The target was a DUF3828 domain-containing protein from Aliidiomarina.

Target sequence: MKLRNTWAAALTVMGALLLTGCWEQKIQEPEAHERAIDYFELLYNERDIEAAAKLATEEHRQLIMRYGSVASVGRYLYNMDFDHVEVNADRQGVTLFNEQANTARVQVSLGGVSGSRRVETIRDVLMVREGGKWYLARILDGPMN

Starting antibody Fv, numbered sequentially along its heavy (H:) and light (L:) chains: VH: QVQLQESGAEVMKPGASVKISCKATGYTFTDNAMEWVKQRPGHGLEWIGEIDPDDGETYYNEKFKGKATFTADTSSNTAYMQLSSLTSEDSAVYYCARLIGSDAYWGQGTTLTVSS VL: DIELTQSPATLSVTPGDSVSLSCRASQSISKFLHWYQQKSHESPRLLIKYADKLASGIPSRFSGSGSGTDFTLSINSVETEDFGMYFCQQLWDSPFTFGGGTKLEIK

The two are predicted to dock like this:
Amino acid sequence: MKLRNTWAAALTVMGALLLTGCWEQKIQEPEAHERAIDYFELLYNERDIEAAAKLATEEHRQLIMRYGSVASVGRYLYNMDFDHVEVNADRQGVTLFNEQANTARVQVSLGGVSGSRRVETIRDVLMVREGGKWYLARILDGPMN
Amino acid sequence: QVQLQESGAEVMKPGASVKISCKATGYTFTDNAMEWVKQRPGHGLEWIGEIDPDDGETYYNEKFKGKATFTADTSSNTAYMQLSSLTSEDSAVYYCARLIGSDAYWGQGTTLTVSS
Amino acid sequence: DIELTQSPATLSVTPGDSVSLSCRASQSISKFLHWYQQKSHESPRLLIKYADKLASGIPSRFSGSGSGTDFTLSINSVETEDFGMYFCQQLWDSPFTFGGGTKLEIK
């Protein structure tokens, strides 16, 4: 959120540059919960399956692209379809699985509309850190997934 | 480019029925619900309801239940709204629209005049 | 049903003025609100989607803001083609109701 929202976030980045030397403006990488929000916003609200796929692991990217459309992914892969959605997640809903912090379960709250119906649901997603960036690996269907 | 082409203006007598068509081009017809909206002076814009062309599911504003009936023909990419038991209060401009998703698109409007 | 109240009902301005139009919802609708422009004898045209996102092909002098119950459409430096009716619509819960409109007219 800080990286995208305010002039204060830009000042924070400039302040870090002053403390660490003569680097150009430094862009901080989003946290796992922020990338999970971004994924669903790109998928459901922008309806840009290719952009959403760039925030997924290669395996998950290939899976969603096989469905070919946002409607098909939501309806048939995720069993969770939205025409528009409000996505919420925070650091408190993140459970790290290992001491190196490269795999996390992230709780995501999704509320929105599907046709005439208002739909609200909570899903856990598996996030994997690769090259310093978080990617969506899959949606978890229960505690054992 | 998304286009919604409605059928032409209608002049009808009270008690009759009318069927307004809306042909969709420029997108996959079954990917989005089709909305219907009524507009007349003094009453503004009123959402009548929608149909999902993928499975034929319909939803109606309670105000229009029994008045409006939606159907869709996926072979012709055309949505239909039938208005029954017409009265002078049904005189209005009727729009089909695709309102939900990344952008909204409206038909050109169909003027219905109900007069005795 | 969720009621949308637009104000003012009529706004008279000179081209070049900057204006703000208000839409107030009877309950929270998050950002599930569209703004439309409608000129005489035309279909509504989408300006702003989901409270604050500019619709495709709309000039950047238009902007939207708000969340919850209070929403604003802003037009920076009104042009002569901007005169007409402006409507808000909520997409939070069916029936997806509209506001009564604001008429923007030349002073």

Every structure and every effect on binding described here came from computation rather than experiment.

## Step 1: Four loops at once

Combining H:D31P, H:D54L, L:Y50L and L:F96Y was a predicted setback against the starting design, the first template (the best design so far). In the template, H:D54 formed a salt bridge with target R75, L:Y50 lay against target H84 and L:F96 against target S116, while H:D31 had no stable partner. The variant could not be placed reliably. Leucine cannot form a salt bridge, which was one plausible cost.

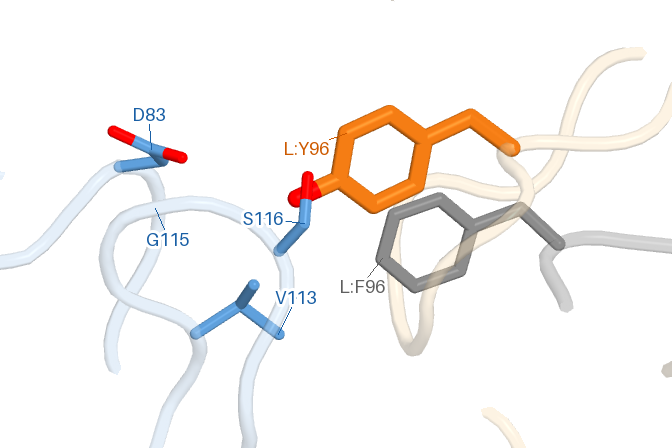
L:F96Y near target V113, G115 and S116, with the old side chain gray, the new one orange and target residues blue. Only one of the repeated predictions is pictured each time, with dashes for its possible hydrogen bonds; the text goes by what most predictions agree on, which may be fewer bonds.

## Step 2: Changes in size and charge

With H:Y59R, H:G101L, L:Y50T and L:L91F, binding was expected to be weaker than the template's. The edits removed the rings resting on target S116 and H84, and enlarged residues that had only grazed target D83 and V113. Lost packing or crowding may have mattered, but no trustworthy pose emerged to distinguish them.

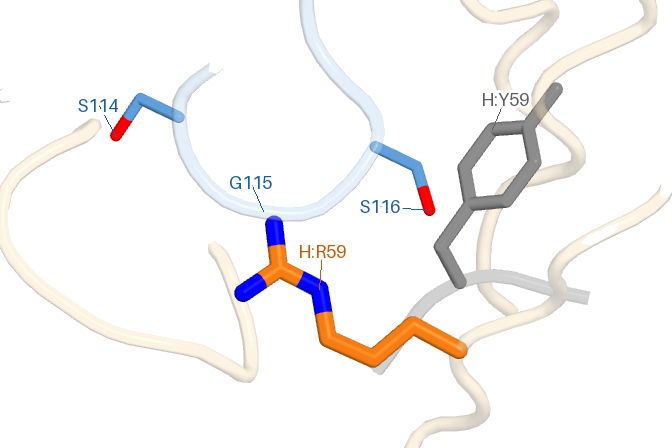
H:Y59R beside target S114, G115 and S116.

## Step 3: An amide and a hydroxyl

Following H:Y59Q and L:F32Y, the binder was predicted to hold the target less tightly. H:Y59 had leaned on target S116, and L:F32 had covered a strand surface formed by target H84, V85, G112 and V113. Burying a hydroxyl there could be costly, as could losing the heavy-chain ring, but the variant's placement was uncertain.

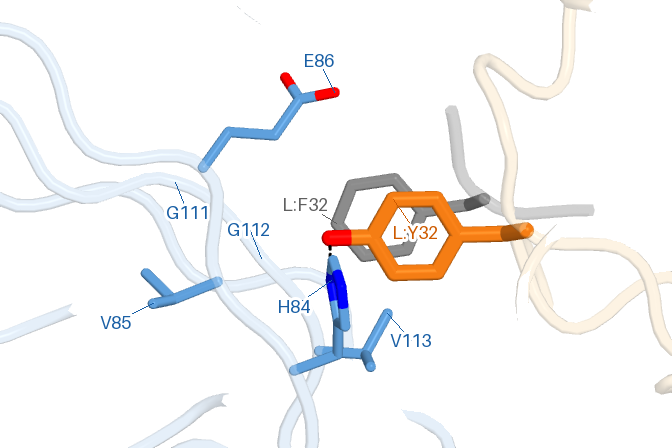
L:F32Y among target H84, V85, G112 and V113.

## Step 4: Threonine in CDR-H3

For predicted binding, H:I100T was highly beneficial, and the variant became the template. Isoleucine had pressed a nonpolar side chain against target D83. Threonine kept the packing and added a hydrogen bond, so a small polar group apparently suited this acidic site.

CDR-H1 also engaged: the backbones of H:T30 and H:D31 hydrogen-bonded to target R75, and H:D31 settled against target A71. L:F32 lost its contact with target V85.

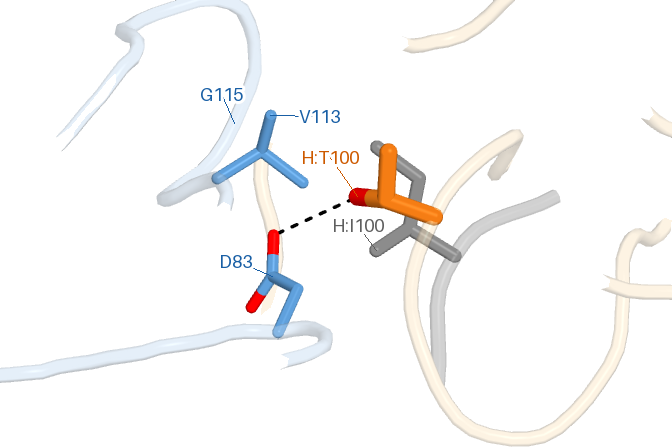
H:I100T near target D83, V113 and G115.

## Step 5: Two heavy-chain rings

With H:D31Y and H:T100H, modelled affinity was far lower than the template's. H:Y31 lay against target S69 and A71 but lacked the backbone hydrogen bond to target R75. H:H100 still hydrogen-bonded to target D83, and H:D52 gained a salt bridge with R75, among other shifts. The lost backbone bond or the added bulk may have outweighed those contacts.

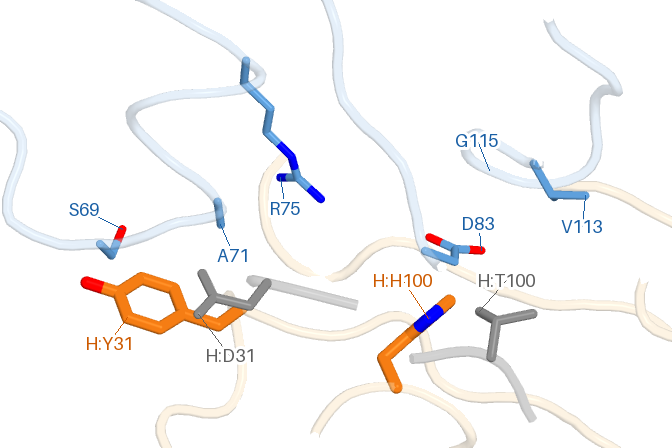
H:D31Y and H:T100H with target S69, A71, R75 and D83.

## Step 6: CDR-H1, CDR-H2 and CDR-L3

The complex carrying H:A33Y, H:D52R, L:W92Y and L:D93N was computed to be tighter than the template's, and all four edits were carried forward. H:A33 had hardly reached target G115, whereas tyrosine covered both it and S114; glycine leaves backbone exposed for a flat ring to rest on. H:R52 packed against target R75 despite their shared charge.

L:Y92 preserved the packing and backbone hydrogen bond with target R118, and L:N93 remained peripheral. Nearby, H:Y59 gained a hydrogen bond to target R117, and the L:S94 backbone paired with that of target S116. No single edit could be credited.

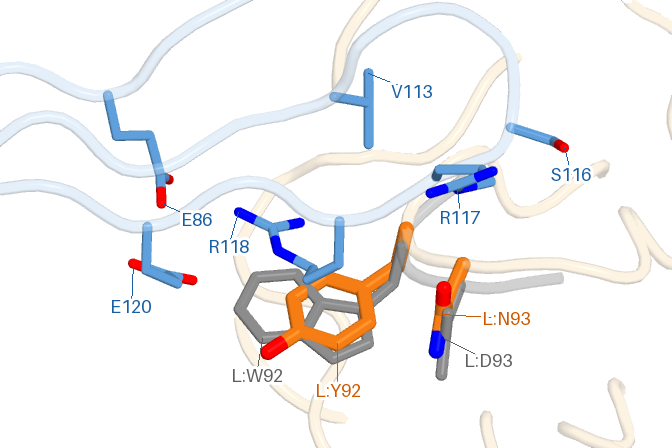
L:W92Y and L:D93N near target S116, R117 and R118.

## Step 7: Two glutamines

Introducing H:T100Q and L:Y50Q was a large predicted setback. Threonine had hydrogen-bonded to target D83, and tyrosine had rested on target H84. Glutamine is polar too, but longer than threonine and without tyrosine's flat face. A poorer fit was plausible, though the variant had no dependable pose to inspect.

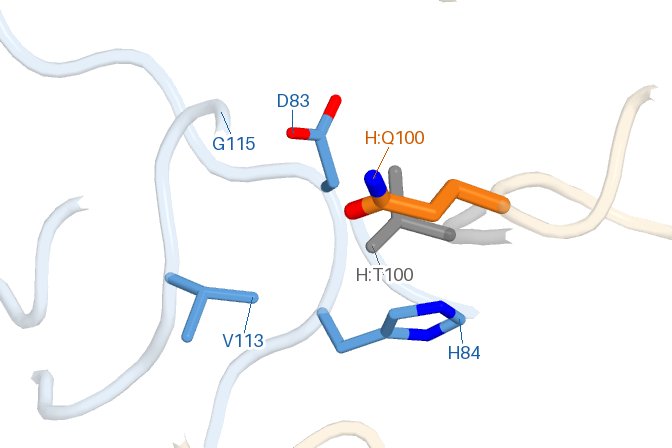
H:T100Q near target D83, H84 and V113.

## Step 8: Rings and polar groups exchanged

For the variant with H:Y33P, H:D54N, H:T100I and L:F32S, expected binding was much weaker than the template's. The edits removed the ring over target S114 and G115, the charge facing target R75, the hydroxyl at target D83 and the ring spanning target H84 and V113. The new contacts could not be established. Reversing step 4 probably contributed, but its share was unknown.

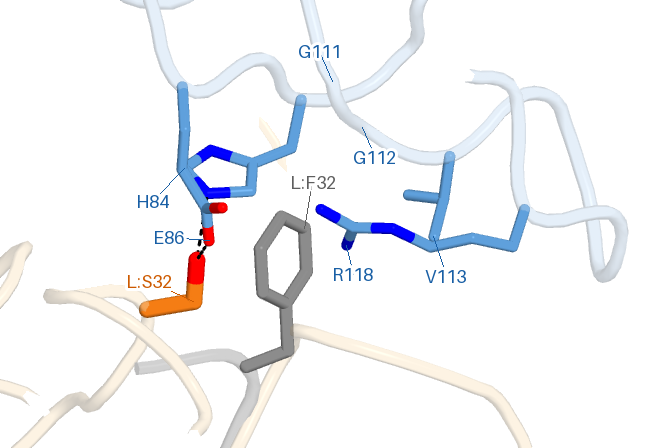
L:F32S among target H84, E86, G112, V113 and R118.

## Step 9: From acid to amide

After H:D31N alone, the binder was predicted to grip the target far less tightly. Aspartate had packed against target A71 while its backbone hydrogen-bonded to target R75; asparagine only skimmed both. Hydrogen bonds also disappeared between H:T30 and target R75, H:D54 and target Y76, and L:S94 and target S116.

Because the two side chains are nearly the same size, charge was the likely difference. An acid near R75 may have held the loop against the helix, which would also fit the bond lost with tyrosine in step 5.

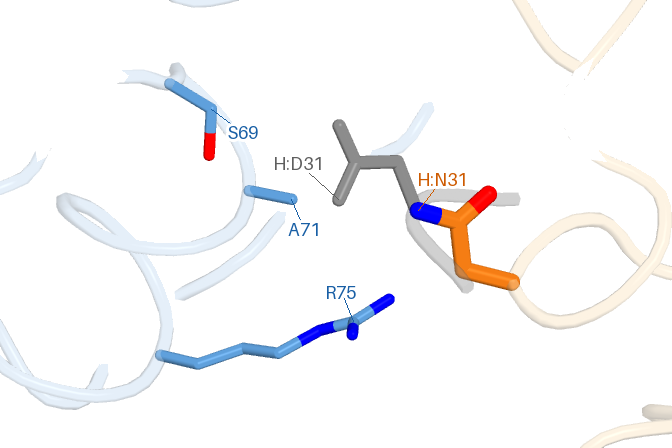
H:D31N beside target S69, A71 and R75.

## Step 10: Tryptophan and proline

Together, H:Y59W and L:F96P were beneficial for modelled binding, and both entered the template. H:W59 kept the packing against target R117 but gave up tyrosine's hydrogen bond, while L:P96 still touched target S116. H:Y33 gained hydrogen bonds to target S114 and R117, although H:R52 now sat near R117's like charge. A broad indole suits an arginine neighbour, but neither edit was tested alone.

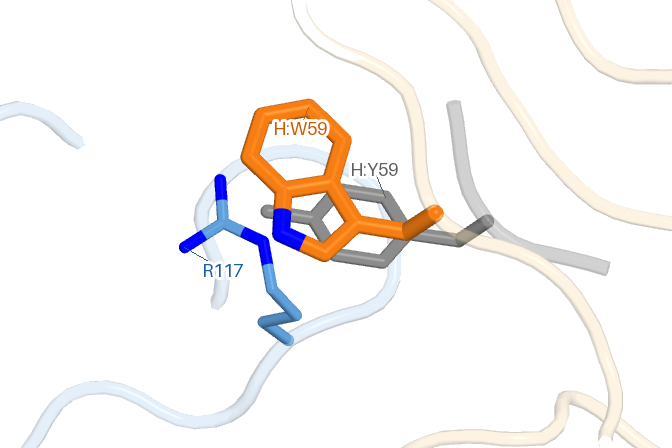
H:Y59W beside target R117.

## Step 11: Four added charges

With H:G101R, L:S30K, L:L91D and L:N93D, computed affinity fell far below the template's. H:R101 formed a salt bridge with target D83, which glycine had only brushed, but also approached target R47. L:K30 replaced a hydrogen bond to target E86 with a salt bridge, but neared target R118.

L:D91 stayed marginal to target V113, and L:D93 lost asparagine's packing and hydrogen bond at R118. On this surface of mixed charge, repulsion and the cost of shedding water may have outweighed the new salt bridges.

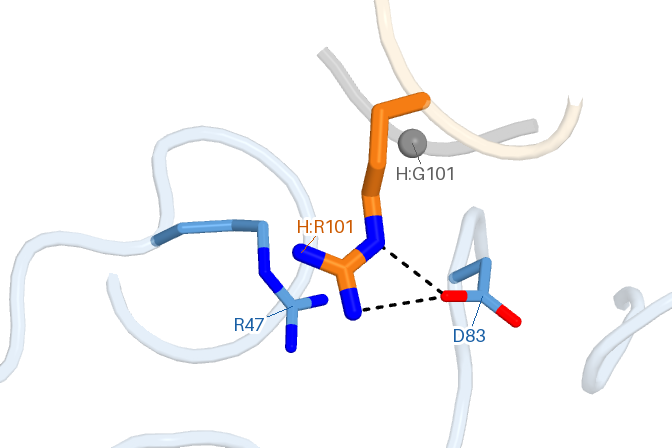
H:G101R with target R47 and D83.

## Step 12: CDR-H2 and CDR-L3

The complex with H:E50L, H:R52K, L:Y92F and L:S94P was predicted to be much looser than the template's. H:E50 had hydrogen-bonded to both the side chain and backbone of target S116, and L:S94 had paired with that backbone. Leucine lacks a carboxylate and proline lacks a backbone NH, so this network may have broken. The other edits, facing target R75 and R118, were more conservative, but with no reliable pose none could be excluded.

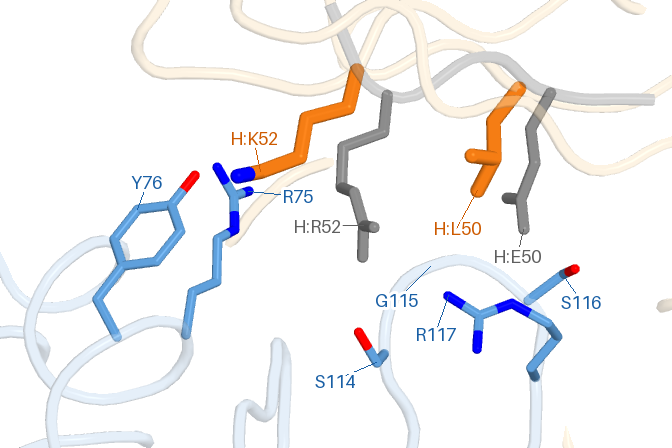
H:E50L and H:R52K, overlaid on the template's pose, near target R75, G115, S116 and R117.

## Step 13: A larger CDR-L1 ring

On its own, L:F32W was a major setback in the prediction. Phenylalanine had packed against target H84, E86, G112 and V113; tryptophan kept these and also reached target V85 and R118. The contacts did not explain the loss, although the larger ring may have fitted with strain.

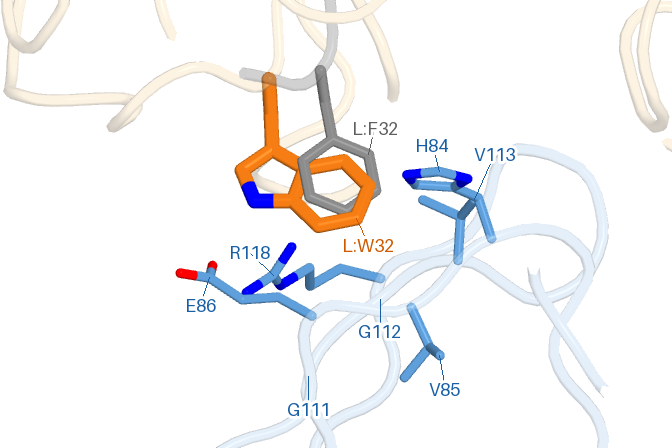
L:F32W among target H84, V85, E86, V113 and R118.

## Step 14: The first loop of each chain

Pairing H:Y33N with L:F32W left expected binding far weaker than the template's. H:N33 still touched target G115 but lost tyrosine's hydrogen bonds to target S114 and R117. L:W32 again reached target V85 and R118, this time leaving E86. Hydrogen bonds from H:E50 to the target S116 side chain and from H:T100 to target D83 vanished, while H:E35 gained one to S116. Since L:F32W alone had been costly, the effect of H:Y33N remained unclear.

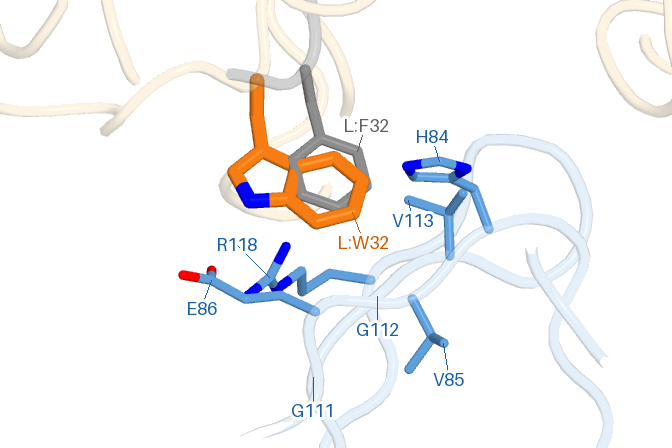
L:F32W with target H84, V85, G112, V113 and R118.

## Step 15: Two tryptophans, an amide and a lysine

Following H:N32W, H:E35N, H:D54W and L:S30K, the modelled binder held the target much less tightly. H:N32 had grazed target R75, whereas tryptophan reached target R47 and D83. H:N35 lost a faint contact with target G115, and L:K30 paired with target E120 where serine had bonded to E86. H:W54 merely rested on R75, without aspartate's salt bridge or its hydrogen bond to target Y76. Losing those polar contacts was one plausible cause.

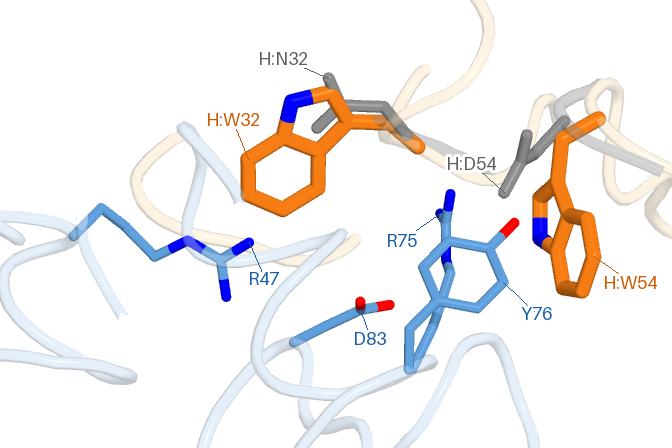
H:D54W and H:N32W with target R47, R75, Y76 and D83.

## The resulting design

The best design was the template from step 10, which carried H:A33Y, H:D52R, H:Y59W, H:I100T, L:W92Y, L:D93N and L:F96P. It was predicted to bind far better than the start, with a confidently modelled interface.

Final sequence: VH: QVQLQESGAEVMKPGASVKISCKATGYTFTDNYMEWVKQRPGHGLEWIGEIRPDDGETWYNEKFKGKATFTADTSSNTAYMQLSSLTSEDSAVYYCARLTGSDAYWGQGTTLTVSS VL: DIELTQSPATLSVTPGDSVSLSCRASQSISKFLHWYQQKSHESPRLLIKYADKLASGIPSRFSGSGSGTDFTLSINSVETEDFGMYFCQQLYNSPPTFGGGTKLEIK

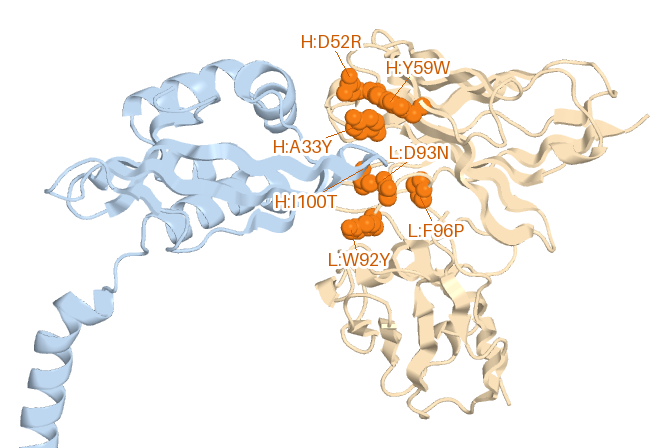
The whole final complex, with the target pale blue, the binder pale orange and side chains that differ from the start as orange spheres.

The predictions most clearly favored three residues, each tested by a single edit: small, polar H:T100 at target D83; acidic H:D31 beside target A71 and R75; and L:F32, in preference to tryptophan, on the target strands around H84 and V113.

Grouped edits gave less direct support for the rest. They favored acidic H:D54 at target R75 and Y76, and hydrogen bonds from H:E50 and the L:S94 backbone to target S116, with L:P96 alongside. They also favored aromatic side chains: H:Y33 over target S114 and G115, H:W59 at R117, L:Y92 at R118 and L:Y50 at H84. Neutral, polar L:S30 and L:N93 served at target E86 and R118.

The predictions disfavored removing the acids that faced target R75 and S116, enlarging L:F32, and adding several charges where the target's acidic and basic residues lay close together, even when new contacts formed.